The binder covers a surface of a DinB family protein from Christiangramia made up of a pair of strands, the turn between them, and neighbouring loops and helices rich in charged side chains.

Target sequence: MSTEEEIENLKFPIGEFEIPEQVSVENIRDYIDEVARLPQALIEEVEHLDQDQLQMVYRPEGWNIRQLVHHIADSHMSAFMRFKWALTEDEPTIKAFNEKGFAELADSKFTPVTLSLGFLKALHAKWIILLENMSTEDFERTFIHPESGFRYSLKQSLANYAWHGKHHLEHIIELKKREGWD

Starting minibinder, 91 residues: GLSEKEKRGIRVAFQKLWKKRKEGKLSEEEVKALDEANELLMKIVGNPDGDDSDTGLSEEEKKEIKKKAFKILMELLKLSEEEFEEFLEKY

Computed backbone of the complex, before any changes:
């Protein structure tokens, strides 16, 4: 296996996100279930890690586990707000955020992971209530991303964040396996 | 993929076209074309918020998708190929 192939496998352990061509009612239910499961799954993978383990990067030049946990919180907070904007405004332009810049801030680098784990539990509980009460028409609502100019539907956004949570959870699981941790 | 100049030009193109759509200035056929261009370019750009994005597409596949999407944008903006190249360089 080449070095480039090894890095690619570390970067995308469950493959890259592919925007689905169709999103059925059954797909939406599955995505909601994935989003609902993420906080507890993440807690189980990281709650017992010590400080040295939390400082381990998941790939060369990537984030450490602490930064990954806080990134998930930041990213999913942003996603939740985008849902609320798209549900209350007509095709709003949302706010982009600099995930690399955010990961270097003090609350990402020096804060106990338990803070973002607790935040994610509460955030996802509210998010699931919102998702389970959205109509078919609500999932077709859209927003515009300011950096790309592209229009995204809420069903596409839901699919993306179901993948995103698993994507980063798998980064952590695979690192633990490579290092031989519990 | 897309150069930084191309990304900026595409952003401006979409801003102009979404505004026209919102104002009712695009035909139903033009709206479908705009939606198609949006979907095509999303396939080759990835996540605009971060750098962990990549696509599973080869460089040849990305080039073909870009070519198709740019043709649609040129037609919607009513620009010749030369004018579209200038449009992309402007921003």
């Amino acid at each position: 296996m080449s070095t480039e192939e090894e890095i690619e496998n570390l970067k995308f352990p469950i493959g890259e996100f592919e925007i689905p061509e169709q999103v059925s009612v059954e797909n939406i239910r599955d995505y909601i279930d994935e989003v609902a499961r993420l906080p507890q799954a993440l807690i189980e993978e990281v709650e017992h890690l010590d400080q040295d383990q939390l400082q381990m990067v998941y790939r060369p030049e990537g984030w450490n586990i602490r930064q990954l946990v806080h990134h998930i919180a930041d990213s999913h907070m942003s996603a939740f707000m985008r849902f609320k904007w798209a549900l209350t405004e007509d095709e709003p332009t949302i706010k982009a955020f600099n995930e690399k810049g955010f990961a270097e801030l003090a609350d990402s680098k020096f804060t106990p992971v338990t803070l973002s784990l607790g935040f994610l539990k509460a955030l996802h509980a509210k998010w699931i209530i919102l998702l389970e009460n959205m109509s078919t028409e609500d999932f077709e609502r859209t927003f515009i991303h300011p950096e790309s100019g592209f229009r995204y539907s809420l069903k596409q956004s839901l699919a993306n964040y179901a993948w995103h949570g698993k994507h980063h959870l798998e980064h952590i699981i695979e690192l633990k396996k490579r290092e031989g941790w519990d | 993929g897309l150069s930084e100049k191309e990304k900026r030009g595409i952003r401006v193109a979409f801003q102009k076209l979404w505004k026209k759509r919102k104002e009712g200035k695009l035909s139903e056929e033009e709206v479908k074309a705009l939606d198609e261009a949006n979907e095509l370019l999303m396939k080759i750009v990835g996540n605009p918020d971060g750098d962990d994005s990549d696509t599973g597409l080869s460089e040849e596949e990305k080039k073909e998708i870009k070519k198709k999407a740019f043709k649609i944008l040129m037609e919607l903006l009513k620009l010749s190929e030369e004018e579209f190249e200038e449009f992309l360089e402007k921003y």

In the starting design, binder helices 1 and 2 gather around target F150 and R151, while an acidic binder loop reaches target R59, R82 and K100. All structures and binding outcomes here are computational estimates, and none has been measured.

Each trial mutates the parent, the best design up to that point. Residues belong to the binder unless marked as the target's.

## Trial 1

With R21->Y + V45->I, predicted affinity falls. In the parent, R21 on helix 1 lies near the like charge of target R151, and V45 on helix 2 rests against target F150. The variant cannot be placed reliably, so its contacts offer no explanation.

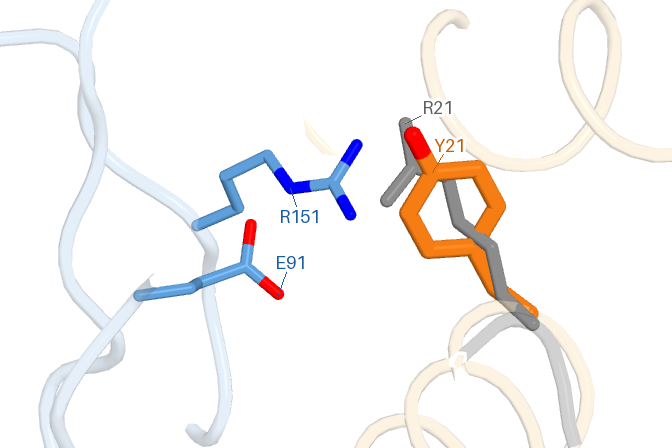
R21->Y near target E91 and R151, with the old side chain gray, the new one orange and target residues blue. Here and below, any dashes link polar atoms that lie close in one sampled model; the text counts only contacts that most of the models share.

## Trial 2

F14->D + D52->S is disfavored by the calculation. On helix 1, F14 covers target G149 and F150, whereas aspartate forms a salt bridge with target R151, and the binder shifts. Loop position 52 trades its salt bridge to target R59 for contact with target F12. The new interactions probably fail to repay those lost.

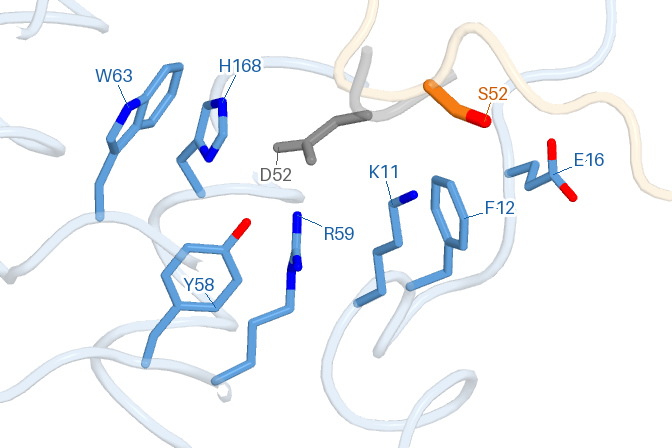
D52->S among target residues including K11, F12 and R59.

## Trial 3

N38->F + P48->A + D52->Q sharply reduces predicted binding and leaves the binder's position uncertain. Phenylalanine cannot make the hydrogen bond from N38, on helix 2, to the backbone of target R151. The loop also loses the proline against target H145 and the charge paired with target R59. Any of these could contribute.

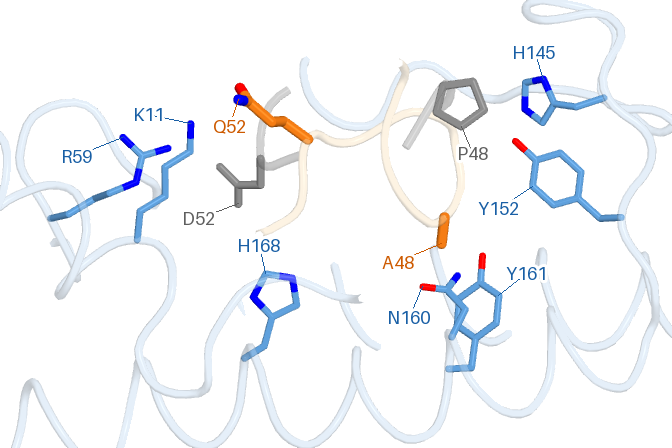
D52->Q and P48->A, laid onto the parent's pose, near target R59, H145 and Y152.

## Trial 4

After F14->L + N38->E + M42->Q, the modelled interface deteriorates badly, with no dependable arrangement of the complex. All three original residues touch target F150, and M42 on helix 2 also meets target I19 and Y152. A smaller side chain and added polarity plausibly suit this hydrophobic patch poorly.

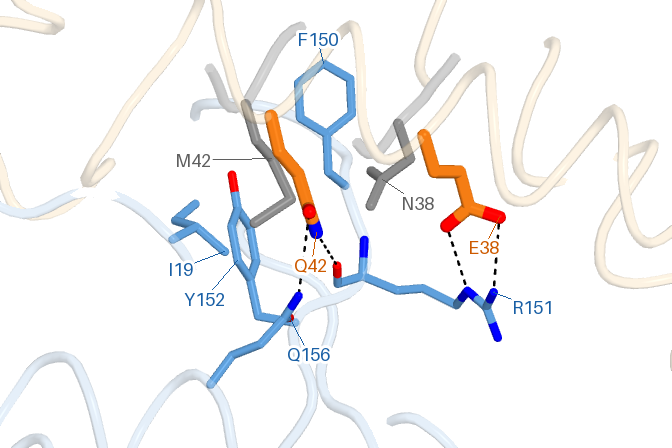
M42->Q and N38->E beside target I19, F150, R151 and Y152.

## Trial 5

W18->E + D52->N makes predicted affinity fall steeply. On helix 1, W18 lies against target I144 and R151 and hydrogen-bonds to the backbone of target G149. Glutamate offers neither the broad ring nor its donor, and N52 lacks the charge to pair with target R59. These are inferred losses, since the variant's placement is unresolved.

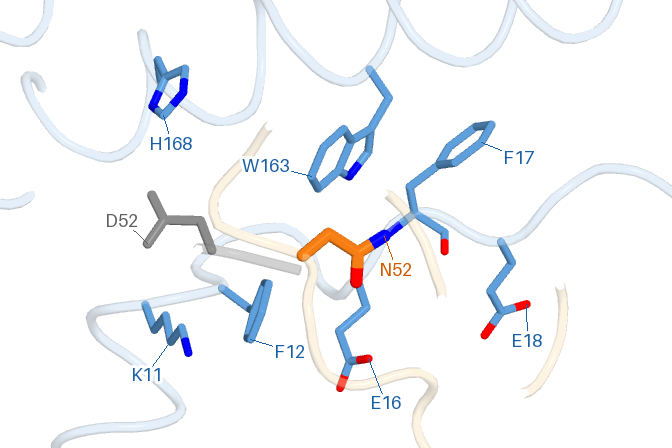
D52->N, laid onto the parent's pose, near target K11, F12 and E16.

## Trial 6

R21->K + E39->K + L41->M leaves predicted binding essentially unchanged, and the parent is kept. K21 pairs with target E91 but remains near the positive target R151. On helix 2, K39 gives up a marginal contact with target Q156, while M41 meets target F150 as leucine does, consistent with a conservative exchange.

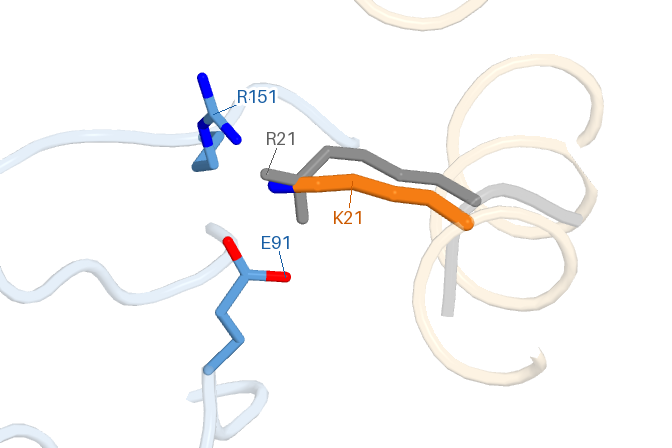
R21->K with target E91 and R151.

## Trial 7

R11->L + W18->Y + N38->V is strongly disfavored by the calculation, which yields no trustworthy pose. In the parent, R11 on helix 1 lies along target E147 and S148, while W18 and N38 hydrogen-bond to the target strand's backbone. Valine's side chain cannot do this, and tyrosine places its donor differently, so the hold on the strand may suffer.

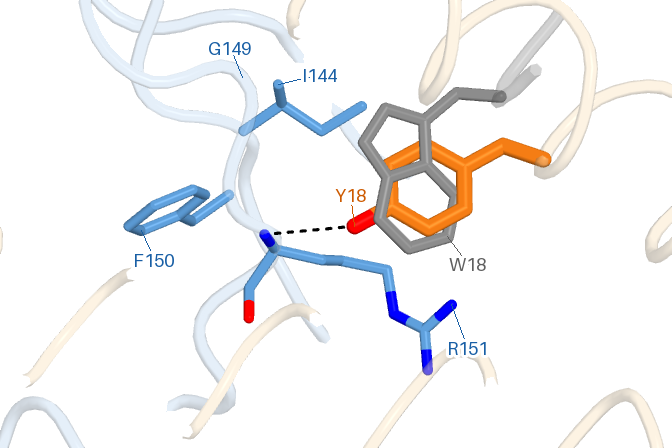
W18->Y beside target I144, G149, F150 and R151.

## Trial 8

With F14->H + S53->A + D54->N, predicted binding is greatly reduced. In the parent's loop, S53 only grazes target F12, and D54 sits near the like charges of target E8 and E16. The new contacts are uncertain, but a more polar ring against target F150 may outweigh any relief of repulsion.

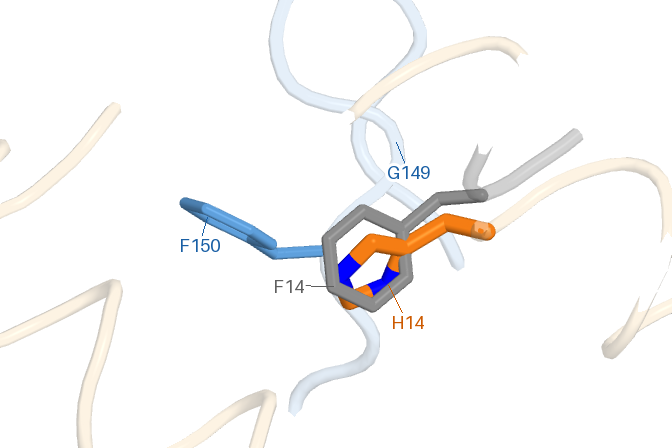
F14->H next to target G149 and F150.

## Trial 9

With E39->Y + D51->E, predicted affinity rises greatly, and this variant becomes the parent. Where E39 hardly reaches target Q156, tyrosine settles against target I19 and E21. In the loop, E51 keeps the backbone hydrogen bond to target E99 but loses the salt bridge to target K100, while D52 gains one with target K11. Added aromatic packing is a plausible cause, though neither mutation is tested alone.

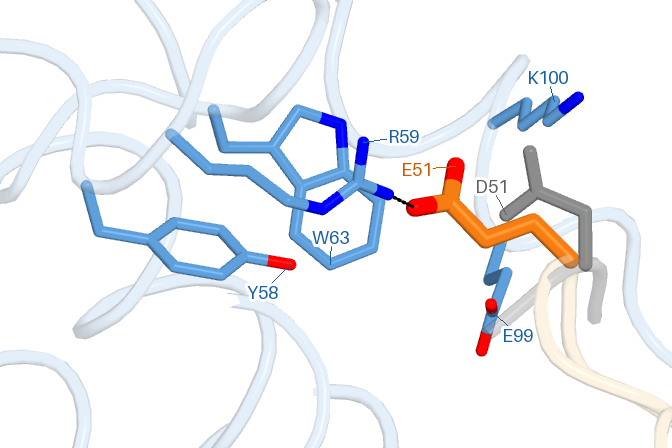
D51->E among target Y58, R59, E99 and K100.

## Trial 10

Q15->I + D35->E + K43->R improves the modelled interface, and all three mutations are carried forward. On helix 2, the longer E35 retains the salt bridge to target R151 and now also lies against that residue. I15 gives helix 1 a faint new contact with target P146 and G149, while position 43 still just brushes target I19. Closer packing may account for the gain.

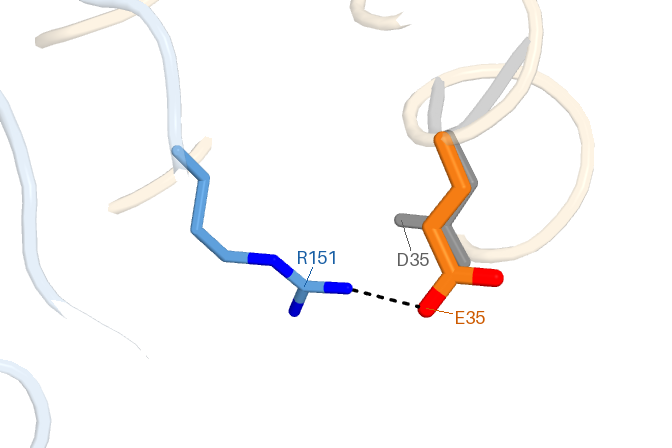
D35->E alongside target R151.

## Trial 11

I10->F + R11->Q + F14->Q brings a large fall in predicted affinity. On helix 1, F10 loses the contact isoleucine makes with target F150, while Q11 preserves arginine's contacts. Q14 still touches target G149 and F150 and adds a hydrogen bond to the backbone of target S148. That bond apparently cannot offset thinner hydrophobic cover around target F150.

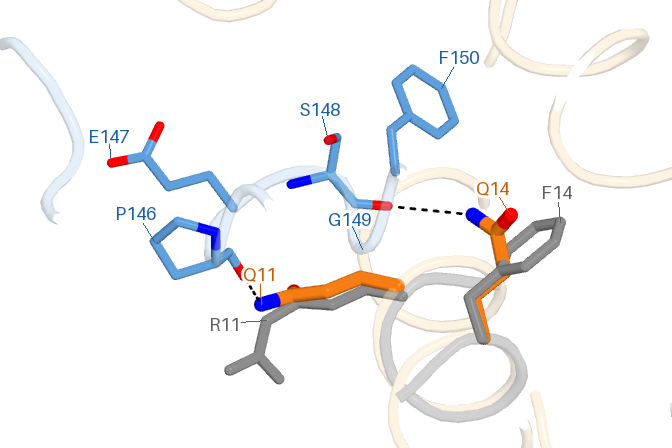
R11->Q and F14->Q along target P146 to F150.

## Trial 12

Under F14->Y + D49->N, the modelled interface deteriorates severely, and the binder has no reliable placement. In the parent's loop, D49 forms a salt bridge with target R82 and hydrogen bonds to target H145 and the backbone of target F97. Asparagine removes the charge, while Y14 adds a hydroxyl to a ring used for packing. Either could be responsible.

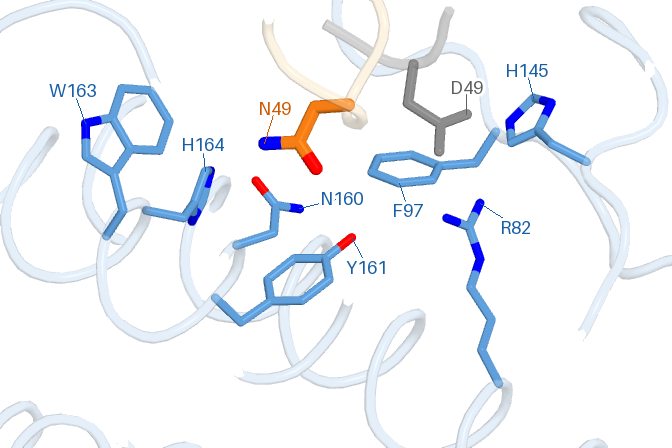
D49->N, laid onto the parent's pose, near target R82, F97 and H145.

## Trial 13

F14->D + I15->V reduces predicted binding by a wide margin. As in trial 2, D14 leaves target G149 and F150 to pair with target R151, and the binder moves. V15 merely skims target R151, and R11 loses the target turn. The repeated pattern suggests that aspartate here draws helix 1 out of position.

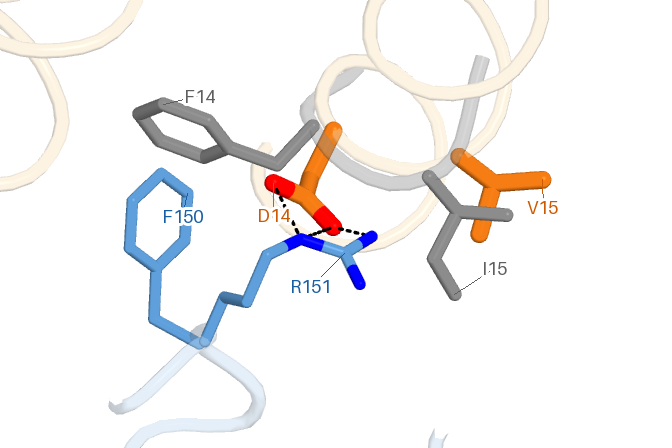
F14->D and I15->V near target F150 and R151, with the parent laid onto the new pose.

## Trial 14

Y39->E + E51->D, the reverse of trial 9, is heavily disfavored by the calculation. E39 hydrogen-bonds to target Q156 instead of covering target I19 and E21. In this parent, E51 reaches target Y58, R59 and E99, whereas the shorter aspartate only grazes target K11. Both packing and reach may matter, but their effects remain unseparated.

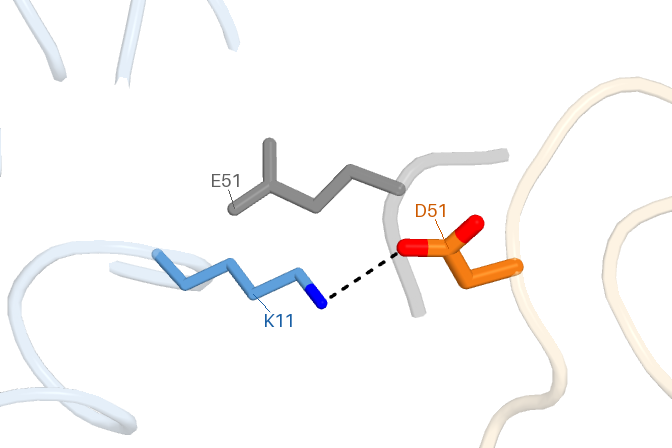
E51->D near target K11, with the parent laid onto the new pose.

## Trial 15

R11->A + G50->S + D54->N improves predicted binding, and the mutations are kept. A11 still touches target S148 but gives up target P146 and E147. In the loop, S50 turns a faint contact with target E99 into a hydrogen bond, and N54 rests against target F12 and E16, where aspartate scarcely meets the latter. A neutral amide may suit this acidic neighbourhood, although it does not rescue trial 8.

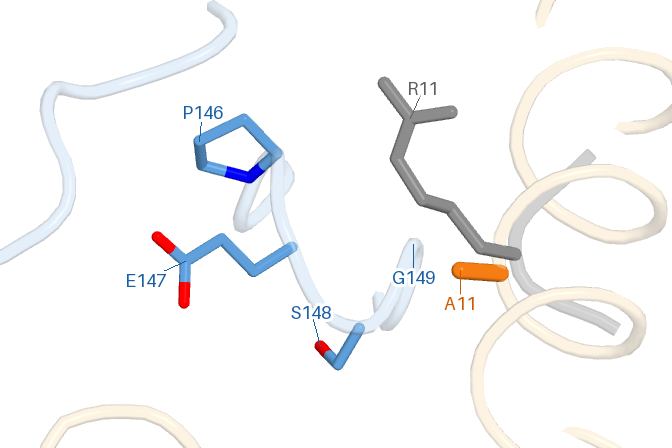
R11->A beside target P146, E147, S148 and G149.

## The resulting design

The best design overall combines the mutations of trials 9, 10 and 15. Its predicted binding is far better than that of the start, and its interface is modelled with confidence.

Final sequence: GLSEKEKRGIAVAFIKLWKKRKEGKLSEEEVKALEEANYLLMRIVGNPDSEDSNTGLSEEEKKEIKKKAFKILMELLKLSEEEFEEFLEKY

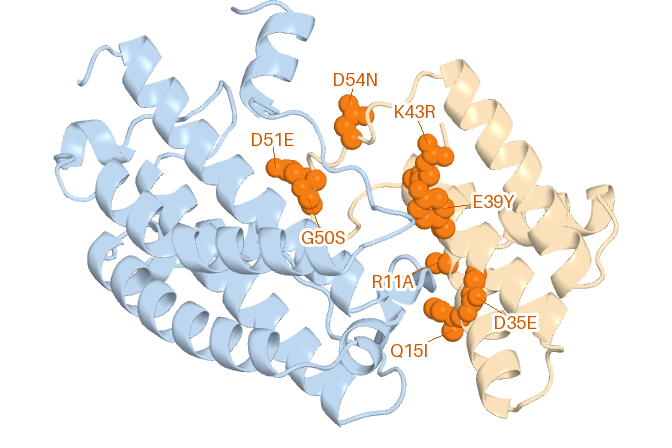
The whole final complex, with the target pale blue, the binder pale orange and side chains that differ from the start as orange spheres.

## What the target wants

The predictions favor a hydrophobic cradle for target F150, built from F14, L41, M42 and V45, with W18 and N38 hydrogen-bonding to the target strand's backbone. Around this core, they favor an aromatic Y39 over target I19 to E21 and a long acidic E35 at target R151. In the loop, they favor acids facing target bases (D49 to target R82, E51 to target K100, D52 to target R59) and neutral polar S50 and N54 beside target acids.

Because mutations come in groups, these individual preferences are inferences. Still, every variant that replaces F14, W18, N38, D49 or D52 is disfavored. The calculations argue against making the cradle polar, removing the side chains that bond to the strand, or neutralizing the loop's paired acids, even when a new salt bridge or hydrogen bond appears in exchange.